Engineer: The target is FAD assembly factor SdhE from Gammaproteobacteria: MTSISKIRWQCRRGMRELDELLSSYLENKYQETSDKEKIAFNELLELSDPELVKLLLTPYQSDVPLINEMVGKIKKTKL

The starting nanobody, numbered sequentially, is: EVQLQASGGGLVQAGGSLRLSCAASRSISRFLAMGWYRQAPGKQRELVASILRGGVTDYPDSVKGRFAISRDNAENTVYLQMNSLKPEDTAVYYCNTHVSIFTNFWGQGTQVTVSS

Predicted complex (target, then binder):
């Protein structure tokens, strides 16, 4: 398991909108989620910034259902 | 570029088991995701199992508890263990790998036929 401080650091990508989405999910949902969901979020953080921009900041839907599920949860948390 | 070769299909009686294999032409350890899909005649292709690089798996309710996806990084191979097979599991099974969210590759199908 990756430490929370490393995960928090990984949420800072240098783009305000992207950083806000990732940090909002981390601070509001991550700690209460299942181990399966925590691992999925950690894998999403390993994606490149262009991949994250495409997934989180556009209407694009990946063919990977677990990634789409995780993206949906992140987008919902912003509110 | 990744080539995938699926094998292990065949004819089996209801209640039986099969194990499908999907051998990759390159190391699978860094692929974002790998999965198994199936397509029955007249139906759309559907996901039956997926596994993320971090080991998280996902299954639709129709196969949950009966199918298990796993991988062997040393053999560059992904497996689908299918237990308690039903006639409705009859389909061509395909493996797929996502090298990234933008790029994926499909294997050729292997026929699974479950007789009643």
């Amino acid at each position: 398991m990756t430490s929370i401080s490393k995960i928090r650091w990984q949420c800072r990508r240098g783009m305000r909108e992207l950083d806000e989405l990732l940090s909002s999910y981390l601070e509001n949902k991550y700690q209460e989620t299942s181990d399966k969901e925590k691992i999925a979020f950690n894998e999403l953080l390993e994606l490149s910034d262009p991949e994250l921009v495409k997934l989180l900041l556009t209407p694009y839907q990946s063919d990977v259902p677990l990634i789409n599920e995780m993206v949906g949860k992140i987008k919902k948390t912003k509110l | 570029e990744v080539q995938l070769q699926a094998s292990g299909g065949g004819l089996v009686q209801a209640g039986g088991s099969l194990r499908l294999s999907c051998a990759a032409s390159r190391s699978i350890s860094r692929f974002l995701a790998m999965g198994w899909y199936r397509q029955a005649p007249g139906k759309q292709r559907e996901l039956v199992a997926s596994i993320l690089r971090g080991g998280v798996t996902d299954y639709p309710d129709s196969v949950k508890g009966r199918f298990a996806i796993s991988r062997d990084n040393a053999e560059n191979t992904v497996y689908l263990q299918m237990n308690s097979l039903k006639p409705e599991d009859t389909a061509v099974y395909y493996c797929n790998t996502h090298v990234s969210i933008f790029t994926n590759f499909w294997g050729q199908g292997t026929q699974v036929t479950v007789s009643s």

Analyst: All structures and effects of edits here are computed predictions rather than measurements.

Engineer: What do G54->A and T57->A in the binder's CDR2 do?

Analyst: They are predicted to boost binding, so this variant becomes the parent. Both positions keep their backbone hydrogen bonds, 54 to target E43 and 57 to target K36. The new methyl of A54 rests against E43, and binder D58 gains a salt bridge to K36. Either edit could be responsible.

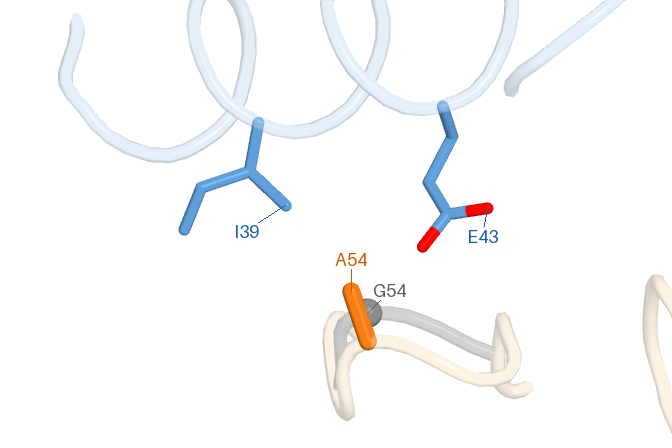
G54->A is shown with the old residue gray, the new one orange, and target I39 and E43 blue. Each close-up shows one of several predicted models, with close polar atoms joined by dashes; only those that persist from model to model count as bonds in the text.

Engineer: How about H98->L with I101->M in CDR3?

Analyst: Predicted binding diminishes sharply, and the parent stays. H98 lies against target D63 and V64, whereas leucine only grazes S62, V64 and I67. M101 keeps target L47, E51 and L55 but loses Y60. Flexible methionine may fit this largely nonpolar patch less well than branched isoleucine, though the edits aren't separated.

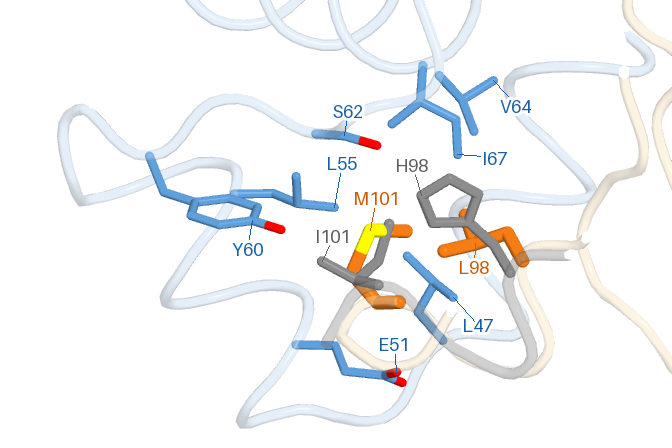
H98->L and I101->M appear with target L47, E51, L55, Y60 and V64.

Engineer: And S50->L in CDR2 with N104->I in CDR3?

Analyst: That pair is predicted to diminish binding and is dropped. Position 50 trades target P65 for V64 and L66, while I104 meets target D63 more fully. However, binder V56 loses target L66, and binder A57 loses its bond to target K36. Added bulk may displace CDR2.

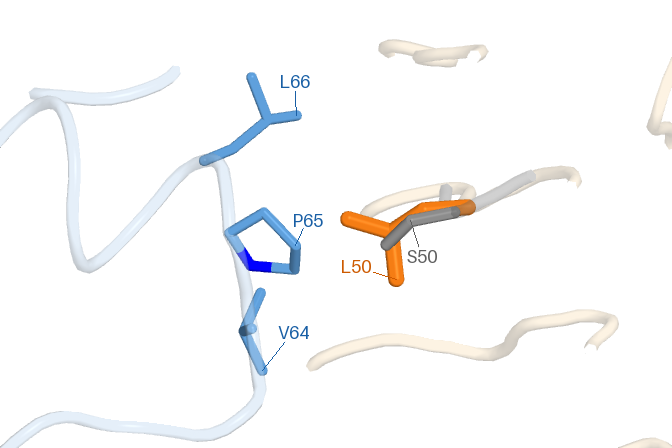
S50->L is shown beside target V64, P65 and L66.

Engineer: What if S50->L comes with A57->V instead?

Analyst: Modelled binding diminishes again, so neither is kept. V57 retains the backbone bond to target K36, but L50 exchanges target P65 for L66. Binder V56 again loses L66, and binder L32 loses target L47. The repetition suggests that leucine crowds a spot suited to small serine, although it never appears alone.

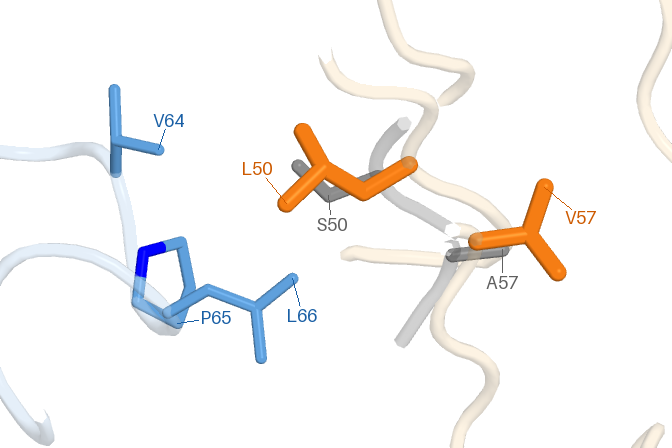
S50->L and A57->V appear with target V64, P65 and L66.

Engineer: What happens with R53->P in CDR2 and I101->T in CDR3?

Analyst: They are predicted to diminish binding greatly and are discarded. The variant can't be placed reliably on the target, so its contacts are unknown. Proline cannot reproduce R53's salt bridge to target E43, and threonine offers less nonpolar surface for target L47, L55 and Y60. Either loss might matter.

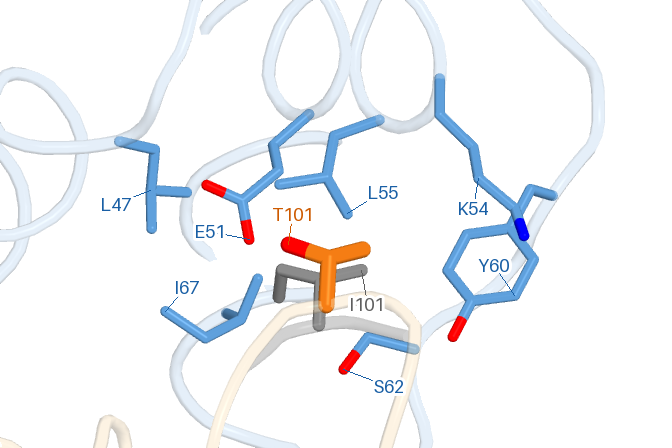
I101->T is shown with target L47, E51, L55 and Y60.

Engineer: How do V56->L in CDR2 and S100->N in CDR3 fare?

Analyst: A boost in binding is predicted, making this the new parent. L56 keeps target K36, I39 and L66 and also reaches A40, while N100, like serine, only brushes target E51. Elsewhere, binder L32 gains target I67, binder I101 swaps target L47 for K54, and binder A57 and D58 lose their polar links to K36. Fuller nonpolar packing by the longer leucine is a plausible cause, but isn't isolated.

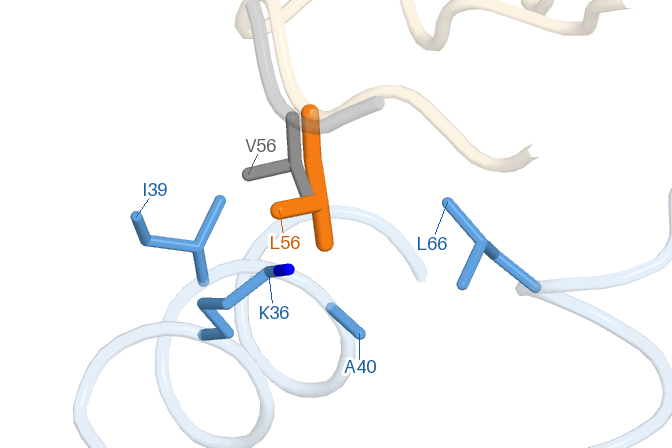
V56->L appears among target K36, I39, A40 and L66.

Engineer: What about D58->V in CDR2?

Analyst: Expected binding is about level, so D58 stays. Valine keeps target L66, adds P65 and removes a negative charge near target E69. Binder H98 gains target D63, while binder I101 loses target K54. Relieving the charge repulsion apparently isn't enough.

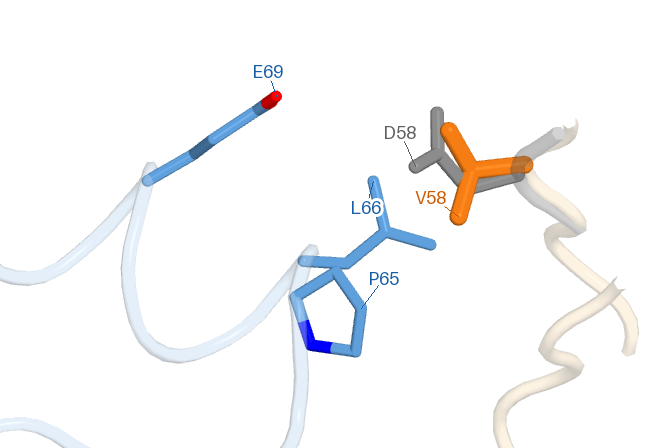
D58->V is shown with target P65, L66 and E69.

Engineer: And L56->I together with D58->R?

Analyst: Predicted binding hardly moves, and the parent stands. I56 touches the same target residues as leucine. R58 lies along target P65 and L66 and forms a salt bridge with E69, and binder A57 regains its bond to target K36. These contacts look favorable and don't explain the lack of gain.

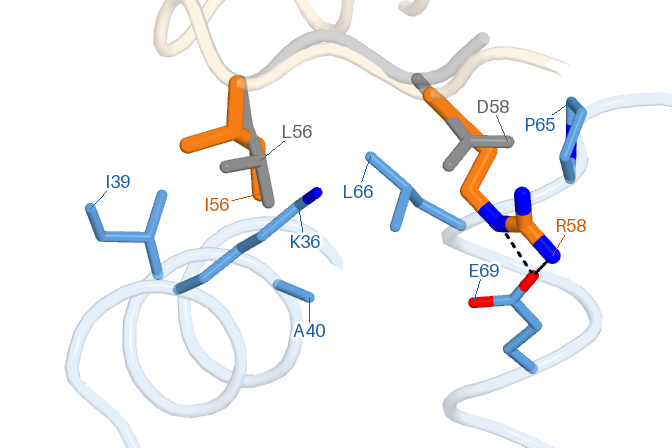
L56->I and D58->R appear with target K36, I39, A40, P65, L66 and E69.

Engineer: In CDR3, what comes of H98->N with I101->L?

Analyst: Binding is predicted to hold steady, and neither edit is adopted. N98 still meets target V64. L101 keeps target E51 and L55, loses K54, and touches Y60 without the former backbone bond. Binder N104 gains a hydrogen bond to target D63, while binder L32 loses target I67. A branched aliphatic residue of the same size seems acceptable at 101, even without the Y60 bond.

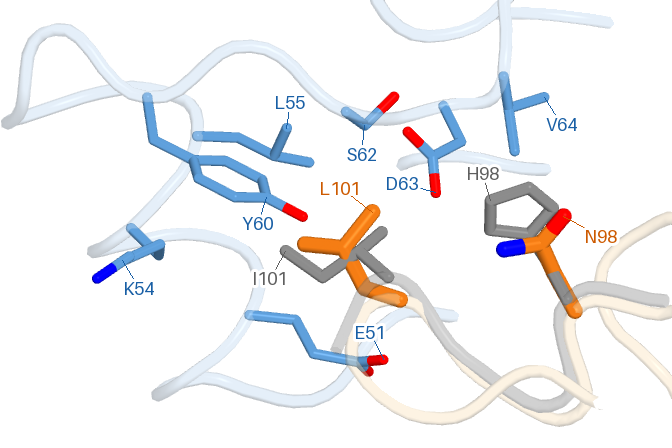
H98->N and I101->L are shown with target E51, K54, L55, Y60 and V64.

Engineer: What does N100->Y do in that loop?

Analyst: It diminishes predicted binding, so N100 remains. Tyrosine, like asparagine, only skims target E51, but other contacts shift. Binder I101 gains target S62 and I67 while losing K54 and its bond to Y60. Binder F102 picks up Y60, and binder L32 loses I67. The ring may rearrange the loop while contributing little itself.

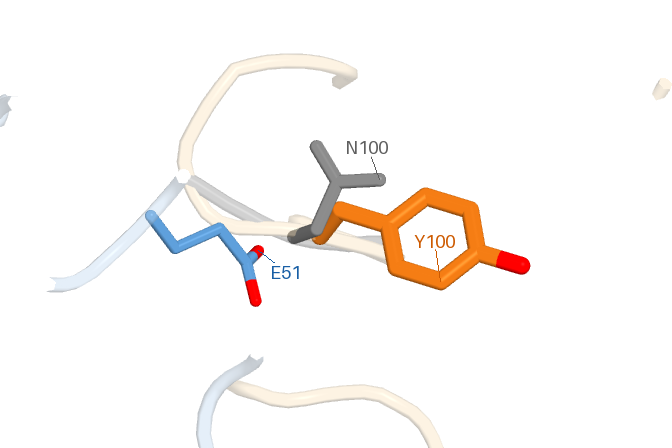
N100->Y appears beside target E51.

Engineer: Suppose H98->T is paired with I101->Y?

Analyst: Binding is expected to diminish steeply, and the parent is retained. No dependable bound arrangement emerges. In the parent, H98 touches target V64, and I101 sits against target E51, K54 and L55. Tyrosine may be too large there, but this pair can't establish that.

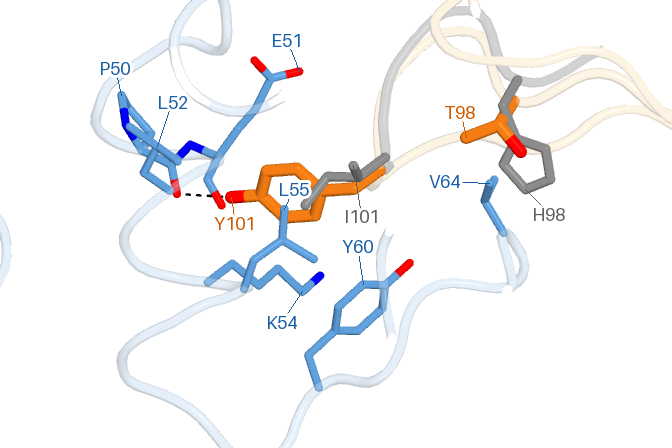
H98->T and I101->Y are shown with target E51, K54, L55, Y60 and V64.

Engineer: How about L32->F in CDR1 with the reversal L56->V?

Analyst: This variant is predicted to diminish binding and is set aside. F32 meets target L47 and I67 just as leucine does. V56 keeps target K36 and I39 but gives up A40 and L66, and binder D58 moves off target L66 and E69. Binder L52 gains target A40, and binder I101 gains target L47. The result fits a preference for more bulk at 56, though phenylalanine may share the blame.

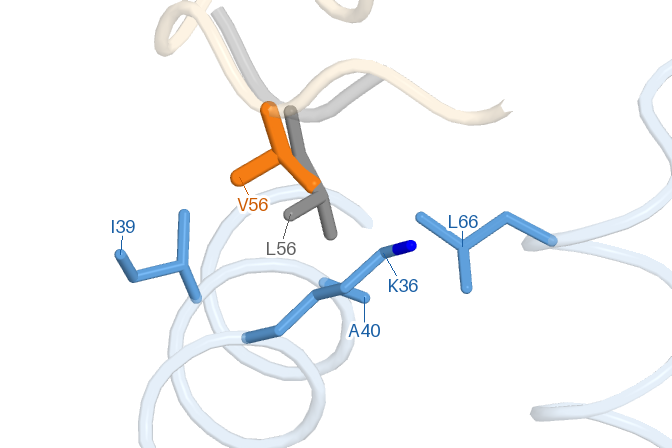
L56->V appears with target K36, I39, A40 and L66.

Engineer: What is the effect of D58->Y?

Analyst: It is predicted to boost binding and joins the parent. Tyrosine lies against target P65 and L66 and removes the like charge near E69. Valine does both without a gain, so the benefit probably comes from the broad ring covering that nonpolar surface better.

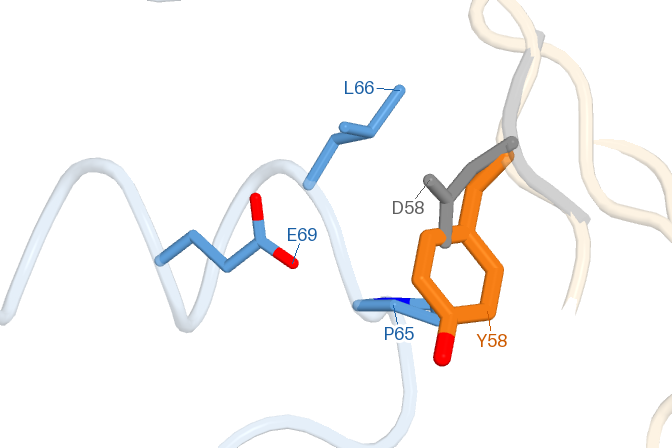
D58->Y is shown beside target P65, L66 and E69.

Engineer: And A54->S in the same loop?

Analyst: Computed binding is essentially unchanged, so alanine stays. Serine preserves the backbone bond and close contact with target E43 and adds another hydrogen bond to it. That bond may merely repay the cost of pulling water off the hydroxyl.

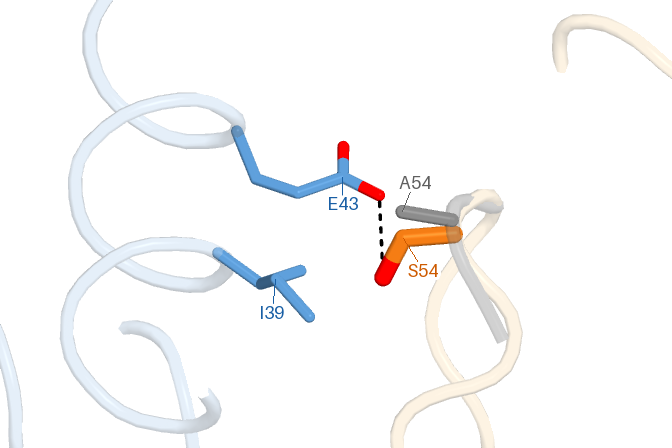
A54->S appears with target I39 and E43.

Engineer: What does H98->V do alone?

Analyst: It leaves predicted binding much the same and isn't carried forward. Valine maintains the contact with target V64, and binder N104 gains a hydrogen bond to target D63. Histidine therefore seems dispensable, which casts suspicion on 101 in the earlier pairs.

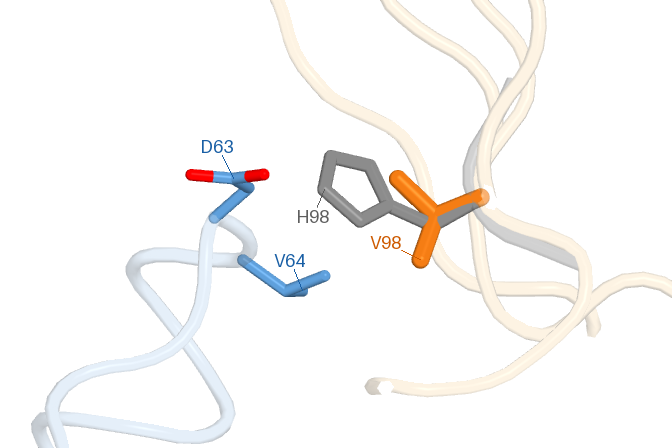
H98->V is shown with target D63 and V64.

Engineer: And I101->Y alone?

Analyst: It is predicted to diminish binding severely, so isoleucine stays. Tyrosine keeps target L55 and the backbone bond to Y60 and reaches L47, V64 and I67, but loses both its packing and its backbone bond with E51. Binder L32 loses target I67, and binder L52 moves from target E43 to I67. The bulky ring seems to unseat the loop despite its new contacts, and could account for the earlier result with H98->T.

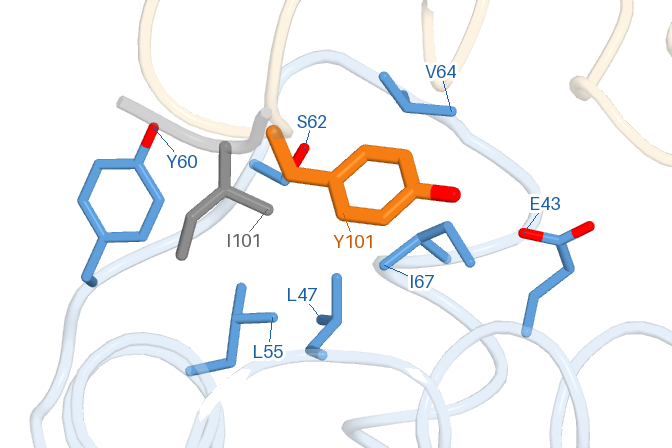
I101->Y appears among target L47, L55, Y60, V64 and I67.

Engineer: Which design is best overall?

Analyst: The one carrying G54->A, V56->L, T57->A, D58->Y and S100->N. Together these are predicted to boost binding greatly over the start, with a confidently modelled interface. Its sequence is: EVQLQASGGGLVQAGGSLRLSCAASRSISRFLAMGWYRQAPGKQRELVASILRAGLAYYPDSVKGRFAISRDNAENTVYLQMNSLKPEDTAVYYCNTHVNIFTNFWGQGTQVTVSS

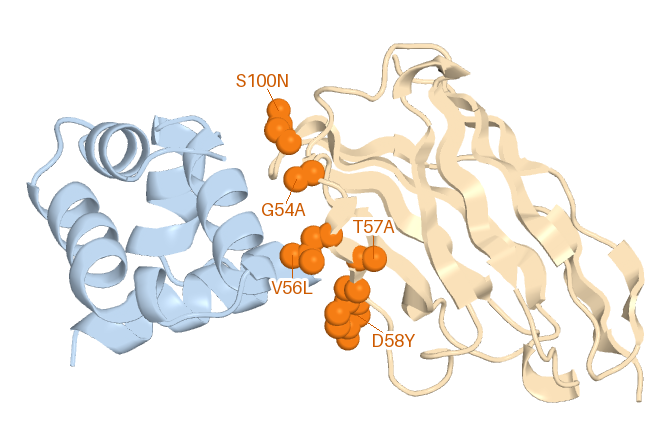
The final complex shows the target pale blue, the binder pale orange, and side chains changed from the start as orange spheres.

Engineer: So what does this target want from a binder?

Analyst: The predictions favor well-sized nonpolar side chains around a few polar anchors. In CDR2, that means leucine or perhaps isoleucine at 56 against target K36, I39 and L66, and tyrosine at 58 over target P65 and L66. Target E43 is held by the binder's L52, its R53 salt bridge and a small residue at 54.

In CDR3, they favor isoleucine or perhaps leucine at 101, touching target L55 with a backbone bond to E51, while binder F102 covers target P50, E51 and K54. Position 98 accepts histidine, valine or apparently asparagine against target V64. Binder L32 in CDR1 adds contact with target L47 and I67.

The clearest things to avoid are tyrosine at binder 101 or 100. From paired edits only, the predictions also disfavor methionine or threonine at 101, proline at 53 and leucine at 50. An extra hydrogen bond or salt bridge doesn't necessarily raise predicted binding.